The surface this binder covers, on a DUF1857-domain-containing protein from Magnaporthales, combines a helix bearing lysines and small hydrophobic residues, a loop carrying a phenylalanine, and neighboring strands.

Target sequence: MVTTLHHAHTEPINPPGAEPALTREQVWAGLQRKVRSPAEFVPVIDSYHILSEAGDVVTRTVQFKPNFGPEGKITEVCTSYHPTQILYEMDTGDKVSNVISAGPTGEPTDLFLTYVFDLQNPKGDTESNAKVAKAAVVGTITKIRQLAKEGKI

Starting minibinder, 66 residues: DEEEEVEKMIEELSDDEEDELVAILFSPDFETKLKAFGRRVGAKSDRAAVLLLRLFLRENAVFLTS

Co-folded model of the target and the binder:
Amino acid sequence: MVTTLHHAHTEPINPPGAEPALTREQVWAGLQRKVRSPAEFVPVIDSYHILSEAGDVVTRTVQFKPNFGPEGKITEVCTSYHPTQILYEMDTGDKVSNVISAGPTGEPTDLFLTYVFDLQNPKGDTESNAKVAKAAVVGTITKIRQLAKEGKI
Amino acid sequence: DEEEEVEKMIEELSDDEEDELVAILFSPDFETKLKAFGRRVGAKSDRAAVLLLRLFLRENAVFLTS
């Protein structure tokens, strides 16, 4: 029997006091950087290879450092729907979406980042999975803000 | 054994400590932070600190490549 997990986590991209404030274009550029250089965002990734880039689709392999993930390579098909969503489809059957959404005020920097996880046969319990999901979203925003501060996006 | 000892440490982590441990996973200096965290919660070696994170995650990190 296949067990599935469907989980989503959202964080504000520009909470009060955020400096510098990030634009949608900067967040999009950061997410594009994560597609092509994932180890900058997920330090437990040991190695990755871009197998192909064709239009809005990037295919890559990722391998974790020993003791910090499963053995072997994971192949991911990353489809970009500029300027809003990136869909990751893993050869494990798992899917993750990174979604940039507007907030209720309509202001250009009233932005939120959501990760949606659609996992098959998930490991770990519900609480630990939710903590990891939150940390992934927060970590991505933090890295993007750092890159913006350094002028790299 | 070391694995059994680490499993007991995991059972004793507070909610805040669990949050801290997971956040370390996404830090560029995560190995240094993990070793310091391990010492604070009672790990007797750097190897035990790494084992602590590995056992806590139970391979959950694979879905975070995205």

All structures and binding outcomes here are computed, not measured. Each mutant alters the incumbent, the best binder so far.

Binder S27 grazes target P43, while S66 rests on target Y88 and V96 and hydrogen-bonds through its backbone to K34 and N98. Which word fits the binding of the S27D, S66V mutant: stronger or weaker?

Prediction: Neither; about equal. D27 remains peripheral, and V66 keeps the packing and the backbone bond to target K34, trading N98 for Y115. Backbone bonds need no particular side chain, which may explain the tolerance.

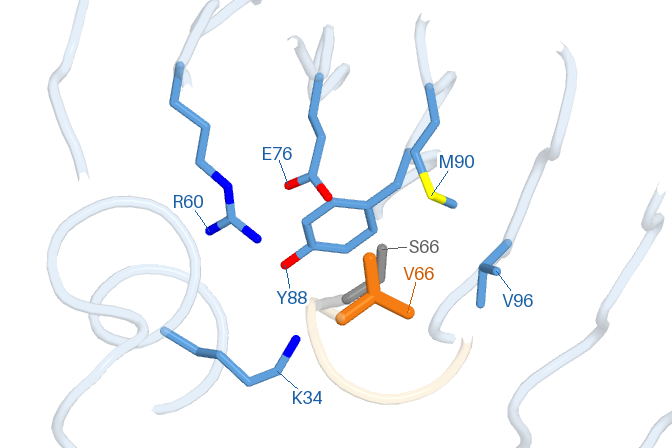
S66V near target K34, Y88 and V96, with the old side chain gray, the new one orange and target residues blue. In every panel, a dashed line is a polar contact in that particular model; only those that persist from model to model count as bonds in the text.

Binder V22 sits against target K131 and V132, and L57 just reaches V132. What happens to binding with V22L and L57E?

Prediction: It probably deteriorates. L22 keeps the same partners, and E57 hydrogen-bonds to the backbone of target G69. Extra bulk at 22 or a charge near hydrophobic surface could be responsible.

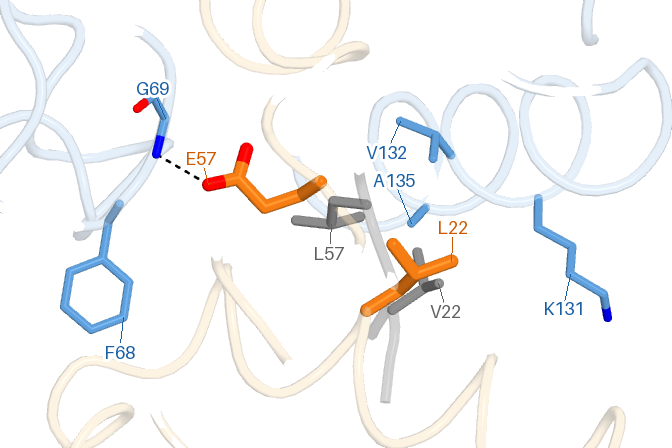
V22L and L57E with target F68, G69, K131 and V132.

D19, in the binder's second helix, forms a salt bridge with target K131. How, does D19E change binding?

Prediction: It leaves binding as is. The longer E19 pairs with target K134 instead, apparently exchanging one salt bridge for a comparable one.

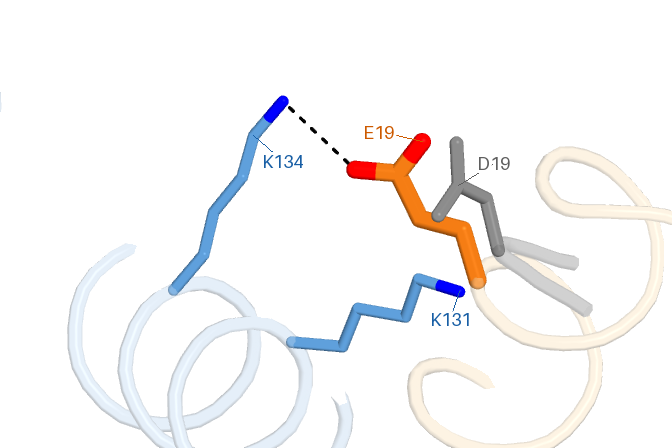
D19E beside target K131 and K134.

Binder V22 contacts target K131 and V132, while loop residue N60 hydrogen-bonds to target S128 and N129. With V22A and N60V, would the binder hold on more firmly?

Prediction: Yes, more firmly, and this mutant becomes the incumbent. A22 retains both partners, and V60 lies against target S128, N129 and V132. Binder F56 and V62 gain contacts with target V132 and L119, respectively. A closer hydrophobic fit around the target helix is plausible, though neither mutation can be credited alone.

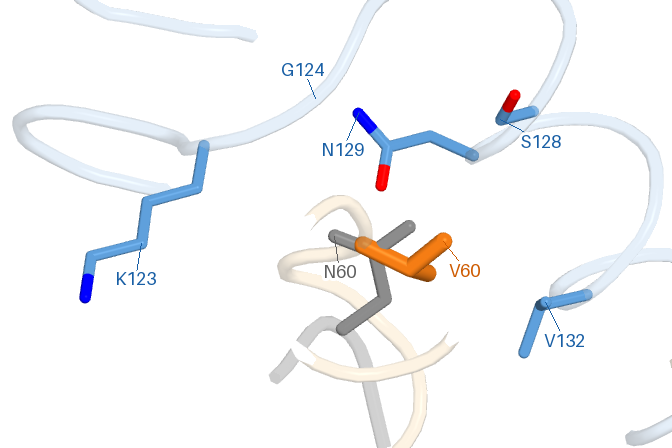
N60V with target S128, N129 and V132.

Binder E18, in the second helix, leans on target K131. If E18M were made, would binding suffer?

Prediction: No, it would hold steady. M18 touches target S128 and K131, so added packing may compensate for giving up a negative charge near the lysine.

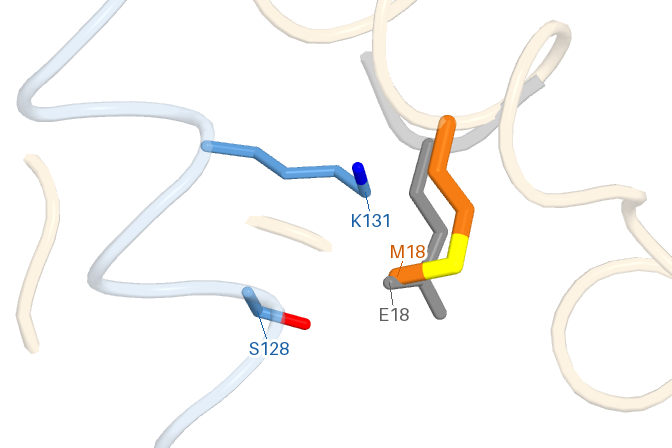
E18M beside target S128 and K131.

Binder L25, further along that helix, packs against target V44. Is the L25R mutant's binding stronger or weaker?

Prediction: Much weaker. No reliable bound arrangement emerges, so the new contacts are unknown. Arginine probably brings a long, charged group into a hydrophobic spot where shedding water is costly.

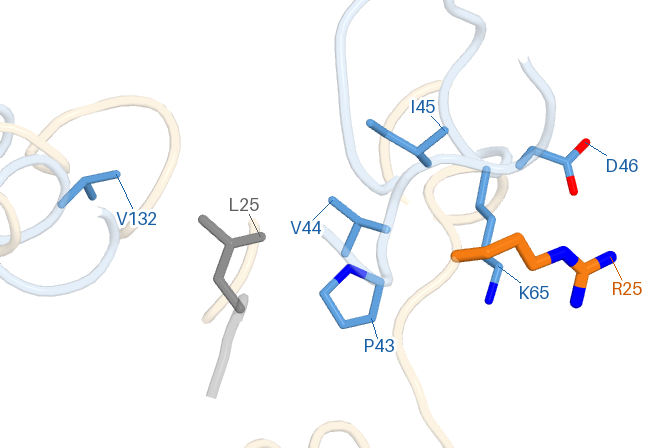
L25R laid onto the earlier design's pose, near target P43, V44 and V132.

F30, in the binder's third helix, contacts target P43, V44, K65 and F68, while terminal S66 now only skims the target. What happens to binding with F30L and S66Y?

Prediction: It probably stays level. The pose shifts, and L30 merely brushes target P43. Y66 nestles among target V42, I45, F64, Y88, M90 and V96 and hydrogen-bonds to E76. Aromatic packing gained in one place may offset that lost in another.

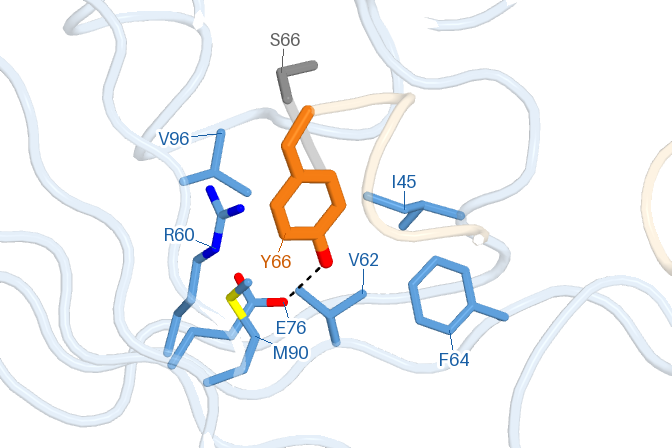
S66Y among target I45, F64, E76 and M90.

Binder L53, in the fourth helix, touches target F68, and loop residue F63 touches target V132. Briefly, how do L53V and F63Y change binding?

Prediction: They leave it much the same. V53 still reaches target F68, and Y63 meets target F117, L119, N129 and V132. Both mutations are conservative, and contacts lost elsewhere may cancel any gain.

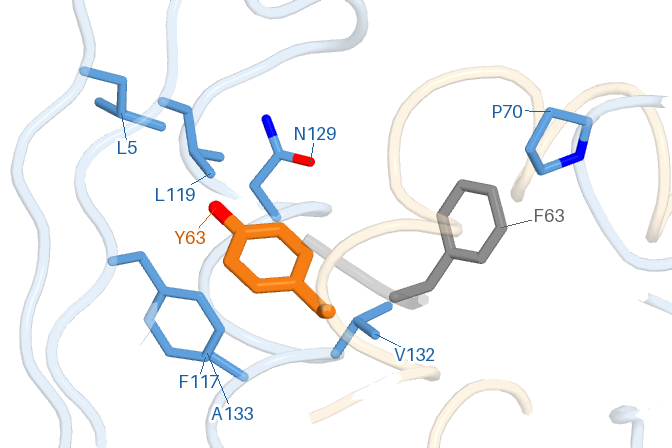
F63Y with target F117, L119, N129 and V132.

In the incumbent carrying A22 and V60, D19 both packs against target K131 and pairs with its charge. Would D19E give a firmer hold here?

Prediction: Yes, and the mutation is carried forward. E19 packs against target K134 and forms a salt bridge with it, while binder E18 gains a salt bridge to target K131 and a hydrogen bond to S128. Engaging both lysines this way may explain why a previously neutral mutation helps in this background.

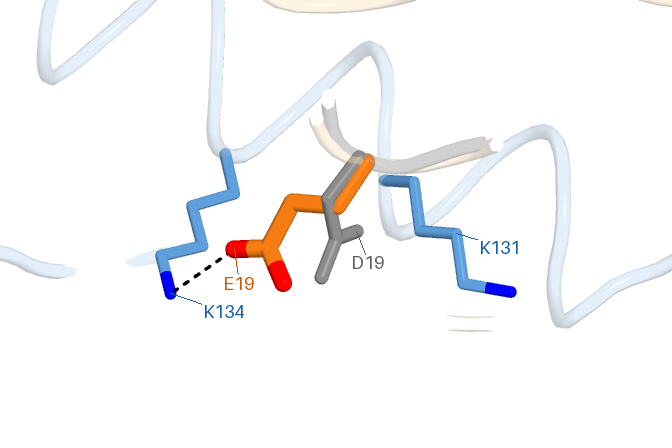
D19E with target K131 and K134.

Binder R54, in the fourth helix, rests on target N67, and binder F63 now has no consistent partner. If R54V and F63G were made, would binding suffer?

Prediction: No, it would hold steady. V54 contacts target N67 and F68, G63 makes only glancing contacts, and binder L64 gains target V132 and A133. A loosely engaged ring presumably costs little to remove.

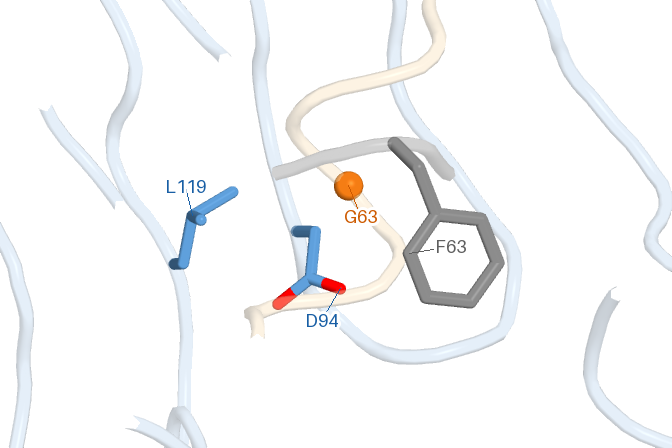
F63G near target D94 and L119, with the old binder laid onto the new pose.

Binder S66 now hydrogen-bonds to target E76 and, through its backbone, to K34. Does S66V alone make binding stronger or weaker?

Prediction: Neither; about equal. V66 exchanges those bonds for packing against target V62 and F64, seemingly an even trade for an adaptable chain end.

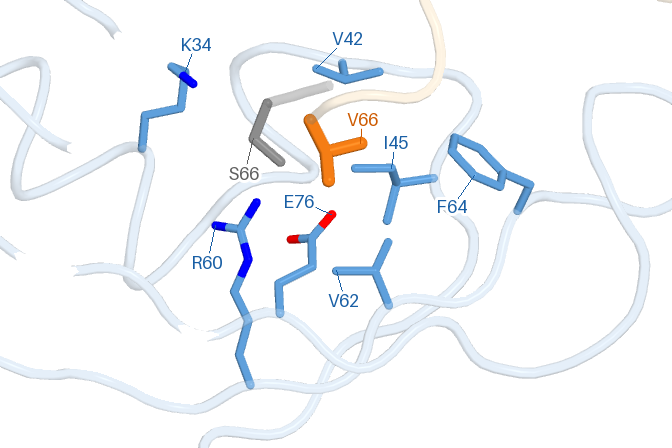
S66V with target K34, V62, F64 and E76.

Binder V60 lies against target S128 and V132. What happens to binding with V60Y?

Prediction: It probably stays level. Y60 adds target G124 and N129, but binder A22, F26 and A61 each lose an interaction with the target helix. The ring may fit at its neighbors' expense.

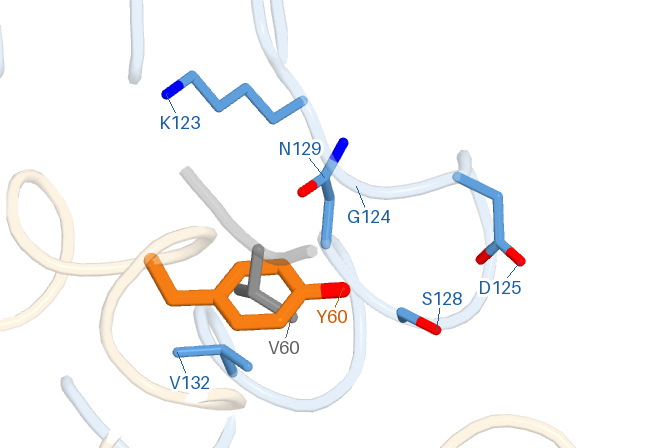
V60Y with target G124, S128, N129 and V132.

Binder L53 contacts target F68, and binder L64, in the tail, contacts target F64. How do L53V and L64F change binding?

Prediction: They leave it as is. V53 keeps its partner, and the new phenylalanine also reaches target V42, V44 and V132. The contacts do not explain why this broader packing brings no gain.

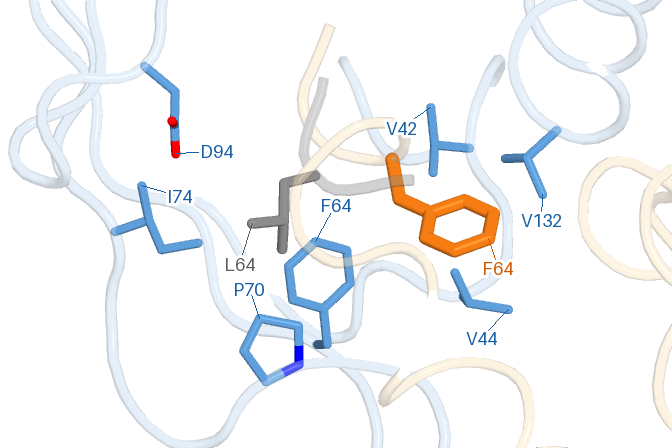
Binder L64F among target V42, V44, F64 and V132.

Binder R54 sits against target N67. Would a binder with R54Q hold on more firmly?

Prediction: Yes, more firmly, making this the incumbent. Q54 touches both target N67 and F68, and binder L64 gains target V132. A shorter, neutral, polar side chain may suit this loop. Reaching F68 may not suffice, since valine also does so, alongside F63G, without improvement.

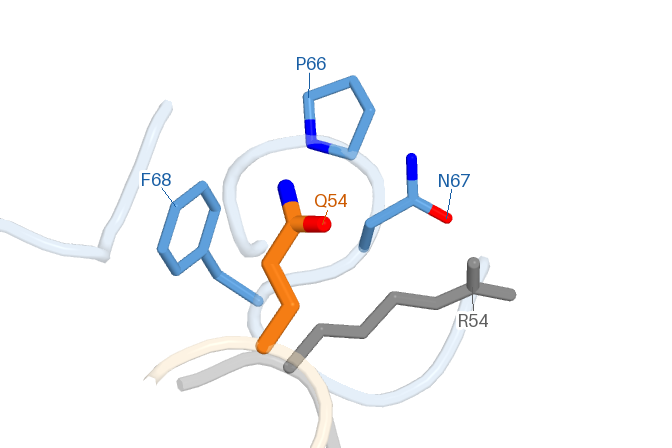
R54Q beside target P66, N67 and F68.

Binder A22 faces target K131 and V132, touching both. If A22Q were made, would binding suffer?

Prediction: Yes, severely. Q22 has the same partners, but binder D15 loses its packing against target K131, and binder E18 its hydrogen bond to target S128. The longer side chain probably disturbs the fit between the helices.

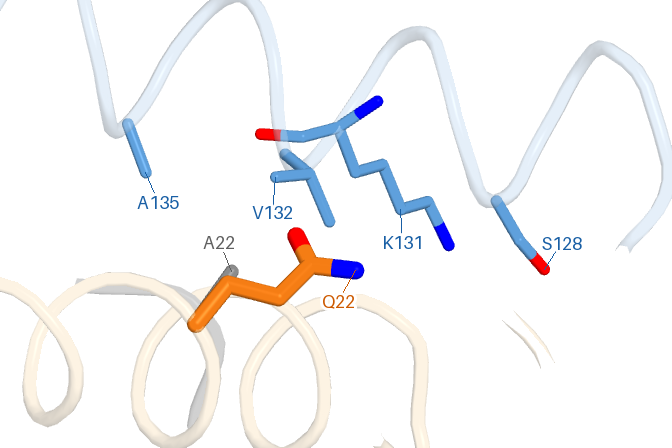
A22Q with target S128, K131, V132 and A135.

Binder loop residue S27 lightly brushes target P43. Is binding stronger or weaker with S27D alone?

Prediction: About equal. D27 is just as marginal a contact, and its charge likely stays in water.

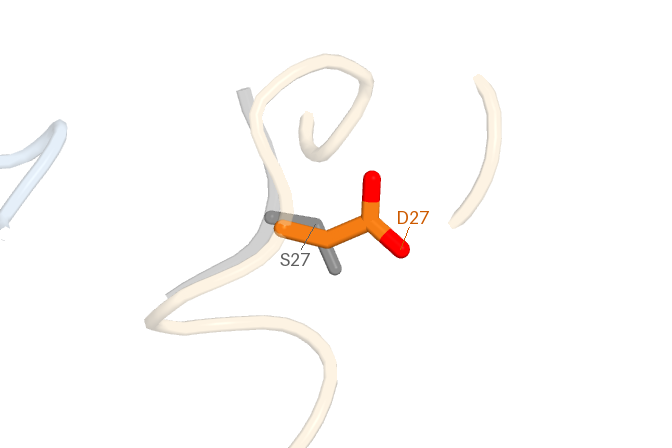
S27D, with no target residue close enough to be drawn.

Binder A22 still rests against target K131 and V132. What happens to binding with A22F?

Prediction: It probably deteriorates sharply. F22 keeps both partners, but binder E18 loses its hydrogen bond to target S128 and its packing against K131, and binder L25 loses target V44. Since polar glutamine and hydrophobic phenylalanine both fare badly, size is the likely cause.

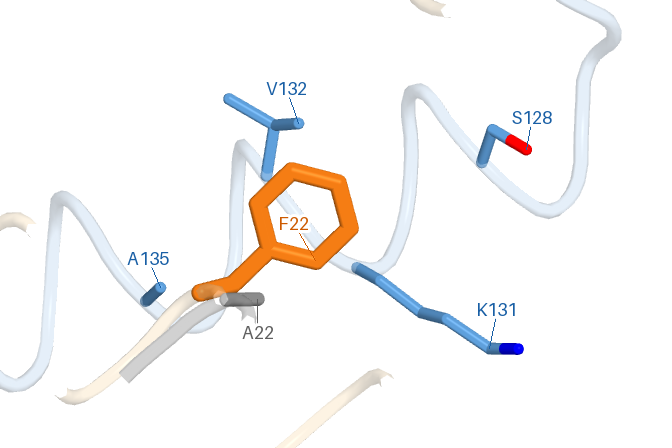
A22F with target S128, K131, V132 and A135.

The best design carries D19E, V22A, R54Q and N60V. It has a confidently modelled interface and is predicted to bind far better than the start.

Final sequence: DEEEEVEKMIEELSDDEEEELAAILFSPDFETKLKAFGRRVGAKSDRAAVLLLQLFLREVAVFLTS

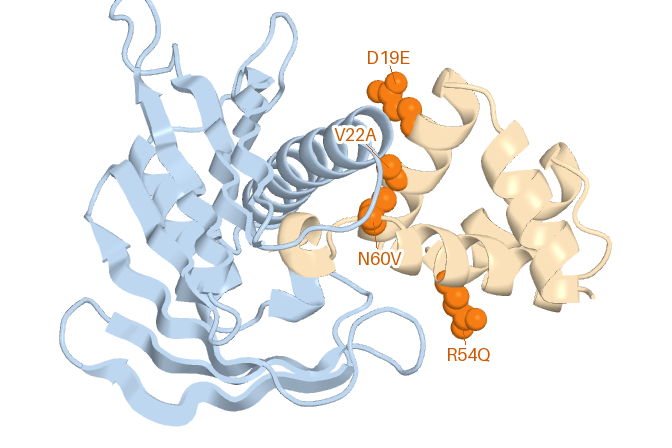
The final complex, with the target pale blue, the binder pale orange and side chains that differ from the start as orange spheres.

The predictions favor a binder that fits closely against the target helix around K131 and V132. That means a small residue at binder position 22 and hydrophobic neighbors F26, F56 and V60, with alanine at 22 and valine at 60 improving the design as a pair. Acidic binder residues D15, E18 and E19 complement target K131 and K134, although methionine is tolerated at 18.

On the target's loops, the models favor binder L25 against V44, hydrophobic binder F30, L53 and L57 around target F68, and glutamine at binder position 54 beside target N67. Binder position 27 and tail positions 63, 64 and 66 accept the substitutions tried without net gain. The changes to avoid for predicted binding are bulk at 22, arginine at 25 and, less certainly, glutamate at 57.